Researcher: The target is a bacterial LUD domain-containing protein: MNKFEFASIWHKETVLEELSVRLTKRGFNPVILNTADTIKDFISQTIPADATVGLGGSVTLRELEIDVLLKSRGNIVFDHWDSSKSPEENIATRRRQLTSDYFLTSINAVTIDGELVNIDGAGNRVASMIFGPKHVIAIVGYNKIAGSRDEAIRRVKNVASAKNCKRLGMNTPCAKKGFCLDCKYPVSACRVTTIIDYKPMLTEFTIILSALDLGY

The starting design is a 94-residue minibinder: GFSAFYYEFLIYSYMRVLLRMLRHGDDERDVDFAIEKLERSVRKLERMGGKLKEKEKFREIIRRLERELEKYDSEKVRKKLRRVLRKIKRLLRR

Folding the sequences together gives this model.
């Protein structure tokens, strides 16, 4: 470890520990898991093999190969990123996520105070995060932590949405410039902004916090 | 249903949260809430017949919690957390 790394390591660890306290106060179930292997082990051992699992539109989940892990275990997985599905089957898959035993996702940004911030296009991810599944497990890399609600929203629009629009081949200004230019309907993919202040009353909500940089 | 593995992780996670709260002198109401979350997880693990597998990890955090608890200015919190820690110690002996 070079002489400059100790403060950065300290900062990551301290911020995740502080966030764990704040998430607990808000009713969430935080756990800190700092490697891909420990995250995958936790998911594999937490989710029963006979459970149904919905997957949000999340690069984090696919970087960690959570889709591959769950399918290889024999879980029924509702994954709308499966390109073999017709448009009608894709919509049906998204709706099945609402009634799954577990819903796995990432979060676009989490404030240091423990507020969960997402901006969705279709809305199926945020819908499943707030109601439907019995248990939400969200994975949050260190790169998703923001200092305030305003900073969180700017992070989502400038970073996560821009990357996602580029990945999807959309003609948004952010997909060309790499940052948000506050485009409007009908061009905008930023259609639903949500802030989850506290654990939704009827949903168990586990938040995996990681020192890794994950997803967008 | 959640597995015994999940509740063991939650128990440890809440013990770390409590350790930080006690060190920083967090408000009694917040500490009490965190103790209740810990106790619920312990009860769920007990009801399913689960065990704490990471024994030394739990022994170490118990020692740290007991040290910080001695400094915390609330008899109610001290009594409540000590009661829960005794339950966890019993699980460690199984």
């Amino acid at each position: 470890m070079n002489k400059f790394e100790f403060a950065s390591i300290w900062h990551k660890e301290t911020v995740l520990e502080e966030l764990s306290v704040r998430l607990t106060k808000r009713g969430f179930n935080p756990v800190i898991l700092n490697t891909a292997d420990t995250i995958k082990d936790f998911i594999s051992q937490t989710i029963p093999a006979d459970a149904t699992v919905g997957l949000g539109g999340s690069v984090t989940l696919r970087e960690l190969e959570i889709d591959v892990l769950l399918k290889s275990r024999g879980n029924i997985v509702f994954d709308h990123w499966d390109s073999s599905k017709s448009p009608e089957e894709n919509i049906a898959t998204r709706r099945r996520q609402l009634t799954s035993d577990y819903f796995l996702t990432s979060i676009n940004a989490v404030t240091i105070d423990g507020e969960l911030v997402n901006i969705d296009g279709a809305g199926n991810r945020v819908a499943s995060m707030i109601f439907g599944p019995k248990h939400v497990i969200a994975i949050v890399g260190y790169n998703k932590i923001a200092g305030s609600r305003d900073e969180a929203i700017r992070r989502v629009k400038n970073v996560a949405s821009a990357k996602n629009c580029k990945r999807l081949g959309m003609n948004t200004p952010c997909a060309k410039k790499g940052f948000c230019l506050d485009c409007k309907y009908p061009v905008s993919a930023c259609r639903v902004t949500t802030i989850i202040d506290y654990k939704p009353m009827l949903t168990e909500f586990t938040i995996i916090l990681s020192a890794l940089d994950l997803g967008y | 249903g959640f597995s015994a593995f999940y509740y063991e992780f939650l128990i440890y996670s809440y013990m770390r949260v409590l350790l930080r709260m006690l060190r920083h002198g967090d408000d009694e109401r917040d500490v009490d809430f965190a103790i209740e979350k810990l106790e619920r997880s312990v009860r769920k693990l007990e009801r399913m017949g689960g065990k704490l597998k990471e024994k030394e990890k739990f022994r170490e955090i118990i020692r740290r919690l007991e040290r910080e608890l001695e400094k915390y200015d609330s008899e109610k919190v001290r009594k409540k957390l000590r009661r829960v820690l005794r339950k966890i110690k019993r699980l460690l002996r199984r």

Where do the two meet?

Modeller: The binder's first helix lies across the target's helical residues E17 to K25, its strand at N29 to L33, and another helix bearing F42, Q45 and T46. The binder's N-terminus reaches target Y102, H135 and E204, while its second helix meets target K25 and the stretch from G27 to N29. These binders have never been made or assayed, so every structure and binding effect here is a prediction.

Researcher: Binder D30 rests against target K25 and forms a salt bridge with it. What does D30I do?

Modeller: It causes a large predicted loss. Isoleucine still touches the lysine but cannot pair with its charge, and the bridge from binder D26 to K25 disappears too. That suggests this lysine needs an acidic partner as well as contact.

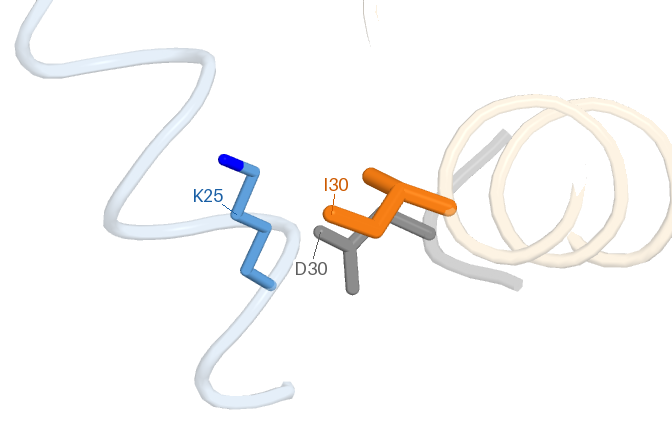
D30I beside target K25, with the old side chain gray, the new one orange and target residues blue. The close-ups each come from a single predicted structure, whose polar contacts are dashed; a bond that most other predictions lack is treated as absent in the text.

Researcher: What about F5Y/L92I? Binder F5 lies against target F42 and Q45, while L92, in the fourth helix, has no lasting target contact.

Modeller: Predicted binding is improved, and this design becomes the incumbent. Y5 keeps the same partners and I92 stays off the interface. Binder F2 gains target T46 and binder S13 gains target V31, though binder Y6 leaves target H135. A ring with a hydroxyl may suit this partly polar patch, but neither mutation is isolated.

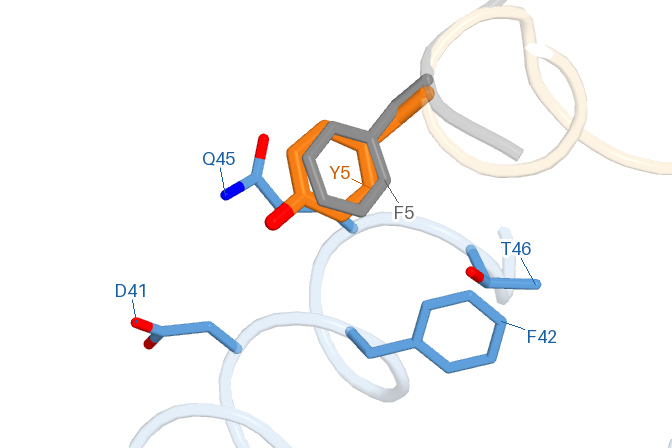
F5Y with target D41, F42, Q45 and T46.

Researcher: Binder S3 hydrogen-bonds to the backbone of target Q45. Binder Y14 leans on target T24 and hydrogen-bonds to N29. How does S3P/Y14K fare?

Modeller: It scores below the incumbent. Proline touches target T46 but cannot donate a hydrogen bond, and K14 only grazes N29. Binder S13 also loses its bond to the backbone of target P30. Lost hydrogen bonds are a plausible cause, though either mutation could be responsible.

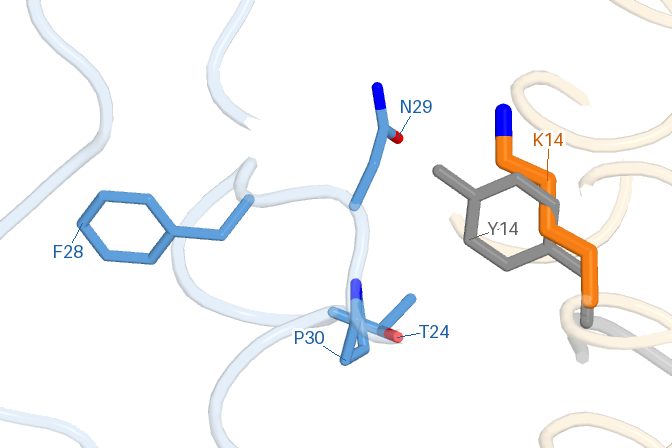
Y14K with target T24, F28, N29 and P30.

Researcher: And Y14K within F2G/Y14K/M48L? Binder F2 contacts target T46, Y102, H135 and E204, and M48, in the second helix, makes no steady contact.

Modeller: Predicted binding is essentially unchanged, so the incumbent stays. G2 makes only faint contact, K14 hydrogen-bonds to target N29, and L48 remains off the interface. Binder S13 loses its contacts, but binder Y6 gains target H135 and a hydrogen bond to E204, which may compensate.

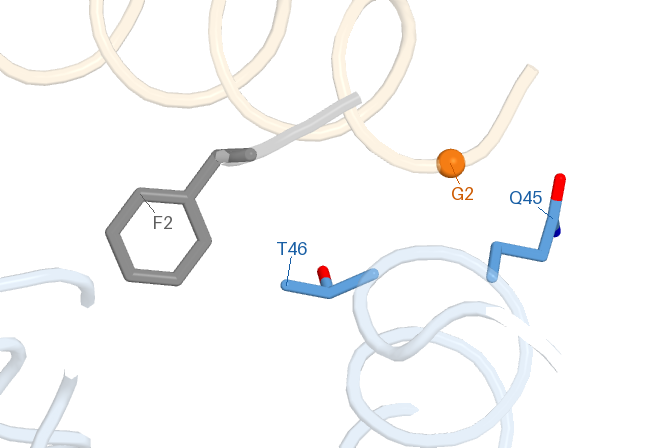
F2G near target Q45 and T46, with the old binder laid onto the new pose.

Researcher: Y5V/F33W changes the ring beside target F42 and Q45, plus binder F33, which lies along target K25 from the second helix. What happens?

Modeller: The modelled interface deteriorates. V5 retains Q45 but loses F42, and W33 merely brushes target T24 and K25. Valine is probably too short and tryptophan may fit awkwardly, but their effects cannot be separated.

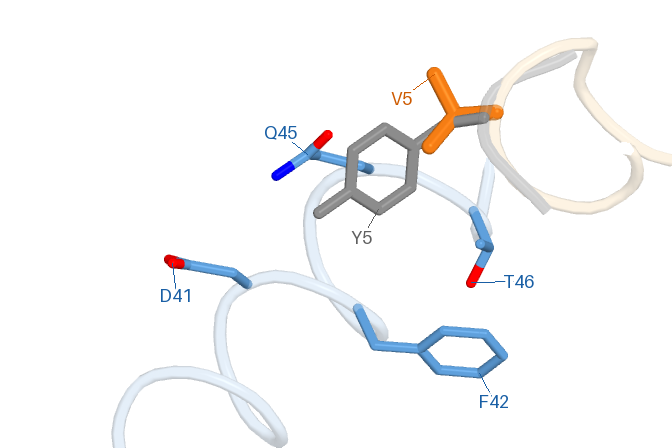
Y5V with target D41, F42, Q45 and T46.

Researcher: In the first helix, binder R16 forms a salt bridge with target E17, and binder V17 nestles against target S20, V21 and T24. What of R16V/V17M?

Modeller: That pair is expected to hurt badly. V16 has no steady partner, while M17 keeps valine's neighbours. Binder R20 picks up a bridge to E17, but binder S13 loses target P30 and V31. Removing the charge may matter, and the longer methionine may also nudge the helix away.

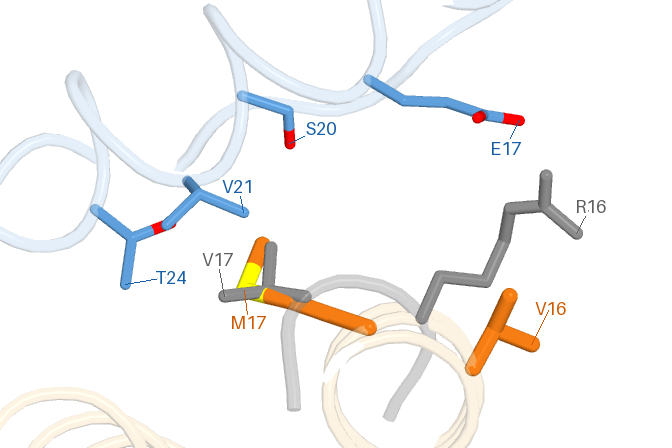
R16V and V17M with target E17, S20, V21 and T24.

Researcher: Binder R20 lies over target E17, E18 and V21, bridging to E18. Suppose it changes along with F33, the ring on target K25, in R20Q/F33V?

Modeller: The design scores far below the incumbent. No reliable binding arrangement emerges, so there are no new contacts to interpret. Losing a charge beside the glutamates and a broad surface beside the lysine could both contribute.

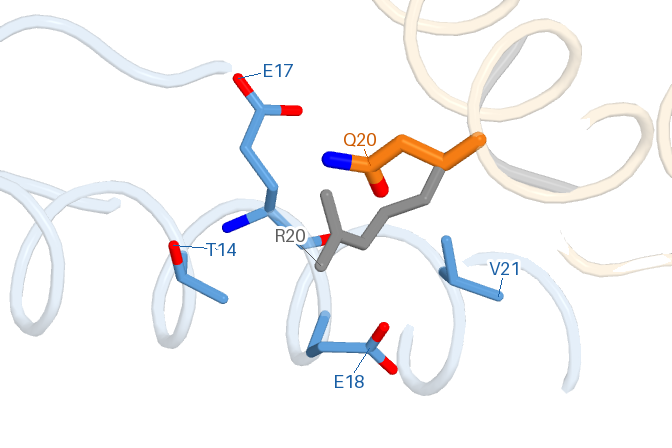
R20Q near target T14, E17, E18 and V21, with the variant laid onto the earlier design's pose.

Researcher: Binder S13 hydrogen-bonds to the backbone of target P30 and touches V31. How about S13T?

Modeller: Predicted binding is reduced. Threonine keeps the bond but presses against P30 in place of V31. At the N-terminus, binder G1 loses its bond to target Y102 and binder F2 loses target T46. The extra methyl may shift the helix where it runs close to the strand.

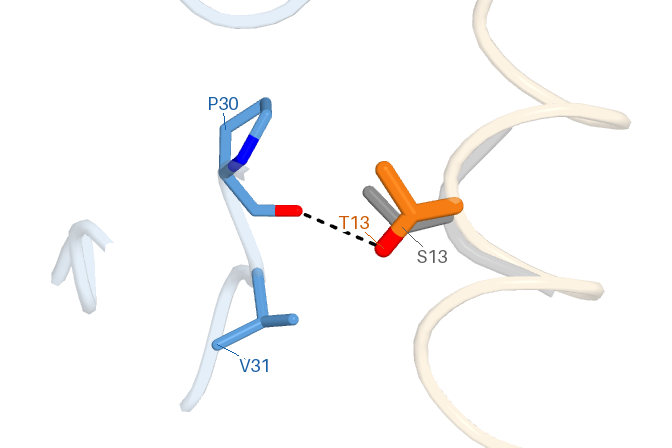
S13T with target P30 and V31.

Researcher: F2G/Y14K/F33I replaces the rings facing target H135 and its neighbours, target T24 and N29, and target K25, respectively. What is the result?

Modeller: A predicted loss. G2 and K14 make only glancing contacts, and I33 has no steady hold on the target. Since F2G/Y14K was tolerated alongside M48L, suspicion falls on losing the ring against K25, although the comparison does not strictly isolate it.

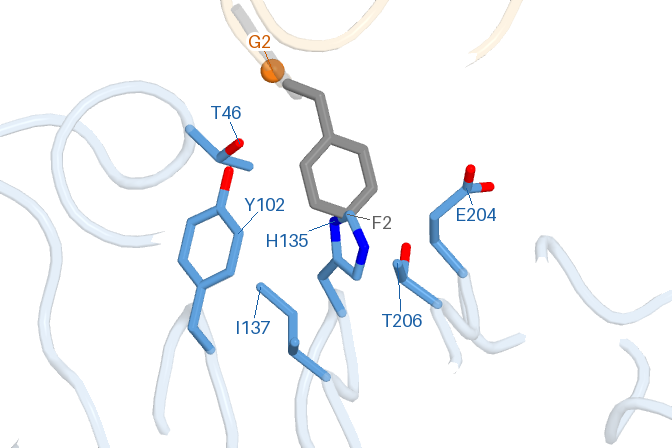
F2G with target T46, Y102, H135, I137, E204 and T206.

Researcher: Consider M15Q/H24F/K53T. Binder H24, in the first helix, just grazes target E18, while M15 in that helix and K53 in a loop have no regular target contact.

Modeller: It scores level with the incumbent, which is retained. None of the new side chains engages the target steadily, probably explaining the lack of effect.

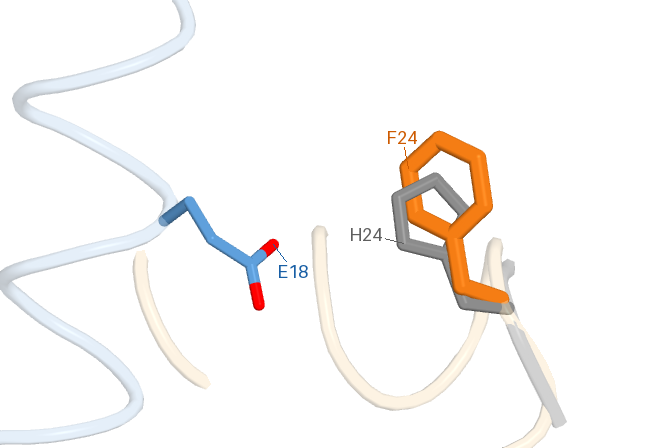
H24F near target E18.

Researcher: What about S3H/D30Q, at the serine bonded to the backbone of target Q45 and the aspartate paired with target K25?

Modeller: The modelled interface deteriorates sharply, and no trustworthy pose is found. Glutamine, like isoleucine earlier, removes the negative charge at binder position 30, which fits a need for that salt bridge. The bulkier histidine could add to the damage.

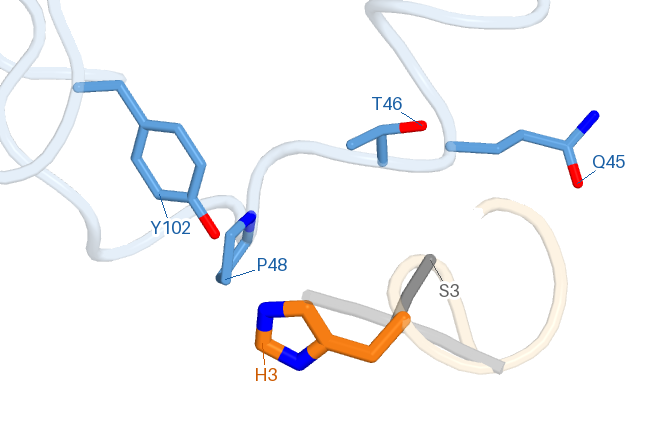
S3H near target Q45, T46, P48 and Y102, with the variant laid onto the earlier design's pose.

Researcher: Binder K37 hydrogen-bonds to target N29 and the backbone of G27 and F28. How does Y5L/Y14K/K37L do, also replacing the tyrosines beside target F42 and T24?

Modeller: Predicted binding is greatly reduced. L5 holds only target Q45, K14 scarcely reaches N29, and L37 just skims T24. Leucine cannot replace lysine's hydrogen bonds, and like valine it misses F42 from position 5. Several losses probably combine.

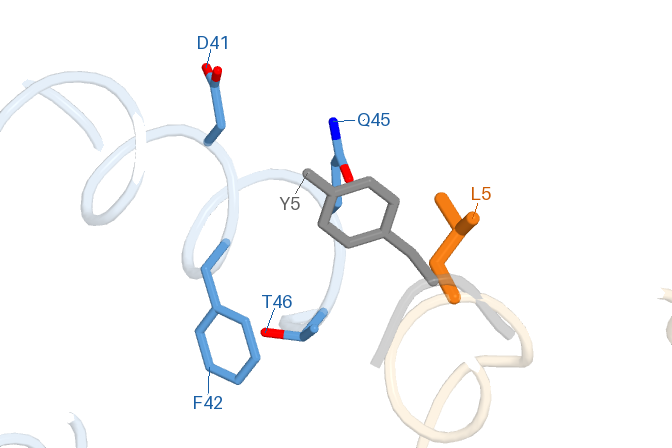
Y5L with target D41, F42, Q45 and T46.

Researcher: And F2W/R20K? Binder F2 sits among target T46, Y102, H135 and E204, and binder R20 bridges to target E18.

Modeller: It brings a large predicted loss. Yet W2 adds target I137 and a hydrogen bond to H135, while K20 bridges to both E17 and E18. The contacts do not explain this outcome, and neither mutation can be blamed alone.

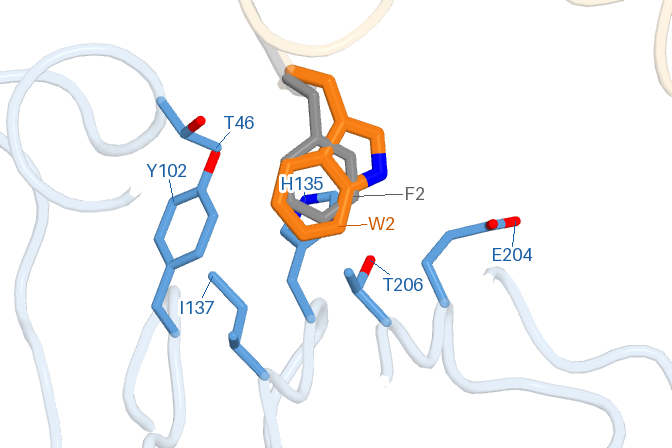
F2W with target T46, Y102, H135, I137, E204 and T206.

Researcher: Binder F9, in the first helix, rests on target L33 and F42. What does F9Q do?

Modeller: It is expected to help, and becomes the incumbent. Q9 keeps F42 but releases L33, and the binder's N-terminus loses some contacts. Meanwhile binder Y6 gains target H135 and E204, hydrogen-bonding to the latter. The slimmer side chain may let the helix settle in a way that favors Y6.

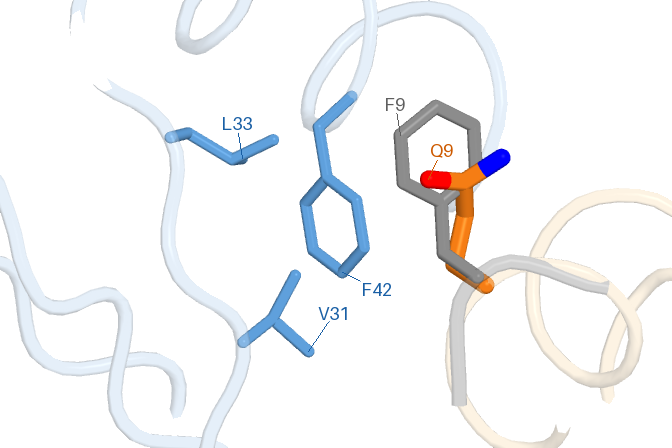
F9Q with target V31, L33 and F42.

Researcher: What about S13G, at the serine bonded to the backbone of target P30?

Modeller: This design scores below the incumbent. Glycine has no hydroxyl and makes no steady contact, and it may also loosen the helix. Taken with threonine, this suggests the position wants a hydroxyl with minimal bulk.

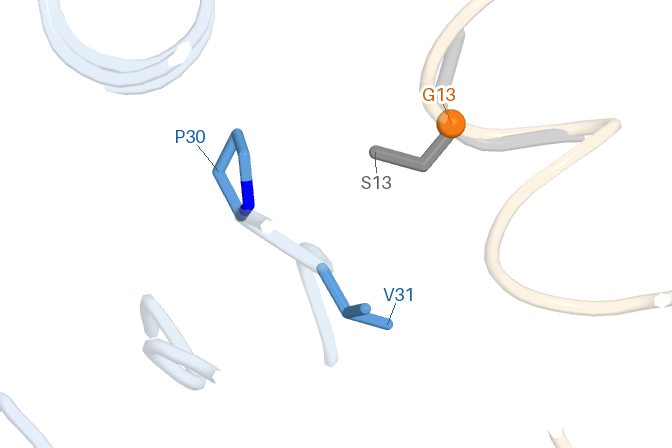
S13G with target P30 and V31.

Researcher: Binder F2 now touches target Y102, H135 and E204, binder H24 grazes target E18, and binder D26, in a loop, bridges to target K25. How does F2G/H24F/D26E fare?

Modeller: It gives a predicted gain and takes over as incumbent. G2 only brushes Y102, F24 has no steady contact, and E26 preserves the bridge. Binder Y6 adds a hydrogen bond to H135, though it packs less against E204. That bond or glutamate's longer reach may help, but no mutation is isolated, and earlier designs with F2G or H24F showed no gain.

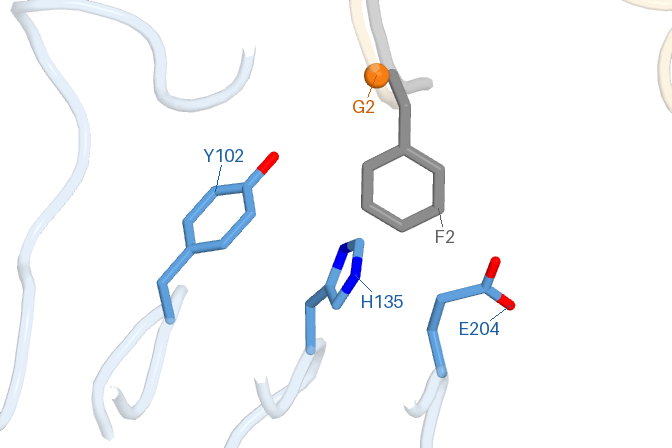
F2G with target Y102, H135 and E204.

Researcher: Which design is best overall?

Modeller: That one, carrying F2G/F5Y/F9Q/H24F/D26E/L92I. It scores far above the start, with a confidently predicted interface: GGSAYYYEQLIYSYMRVLLRMLRFGEDERDVDFAIEKLERSVRKLERMGGKLKEKEKFREIIRRLERELEKYDSEKVRKKLRRVLRKIKRLIRR

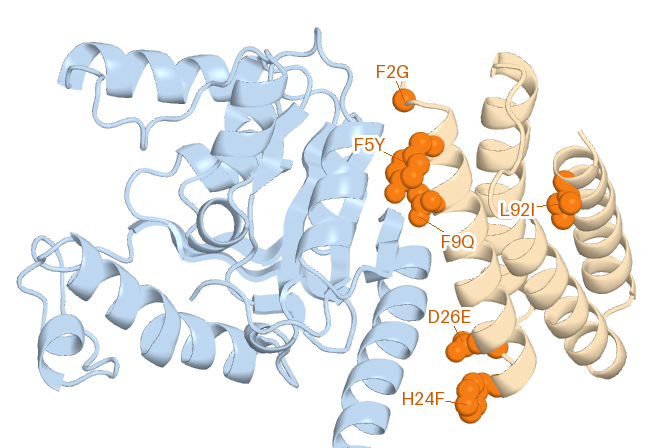
The whole final complex, with the target pale blue, the binder pale orange and side chains that differ from the start as orange spheres.

Researcher: So what does this target want from a binder?

Modeller: The predictions favor complementary charges: acids at binder positions 26 and 30 for target K25, and arginines at 16 and 20 for target E17 and E18. They favor tyrosine at 5 and glutamine at 9 against target F42, serine at 13 for the backbone of target P30, and phenylalanine at 33 along K25.

Binder Y6, never mutated, hydrogen-bonds to target N29, H135, E204 and T206. Binder S3 and K37 bond to the target's backbone, V17 fits against target V21, and Y14 meets target T24 and N29. Binder position 2 can do without a large side chain.

The predictions argue against making position 30 hydrophobic or changing serine 13 to threonine or glycine. Less certainly, because those mutations came in combinations, they disfavor aliphatic residues at 5 and 33, removing charge at 16, 20 or 37, and adding bulk at 2 or 3 merely to gain contacts.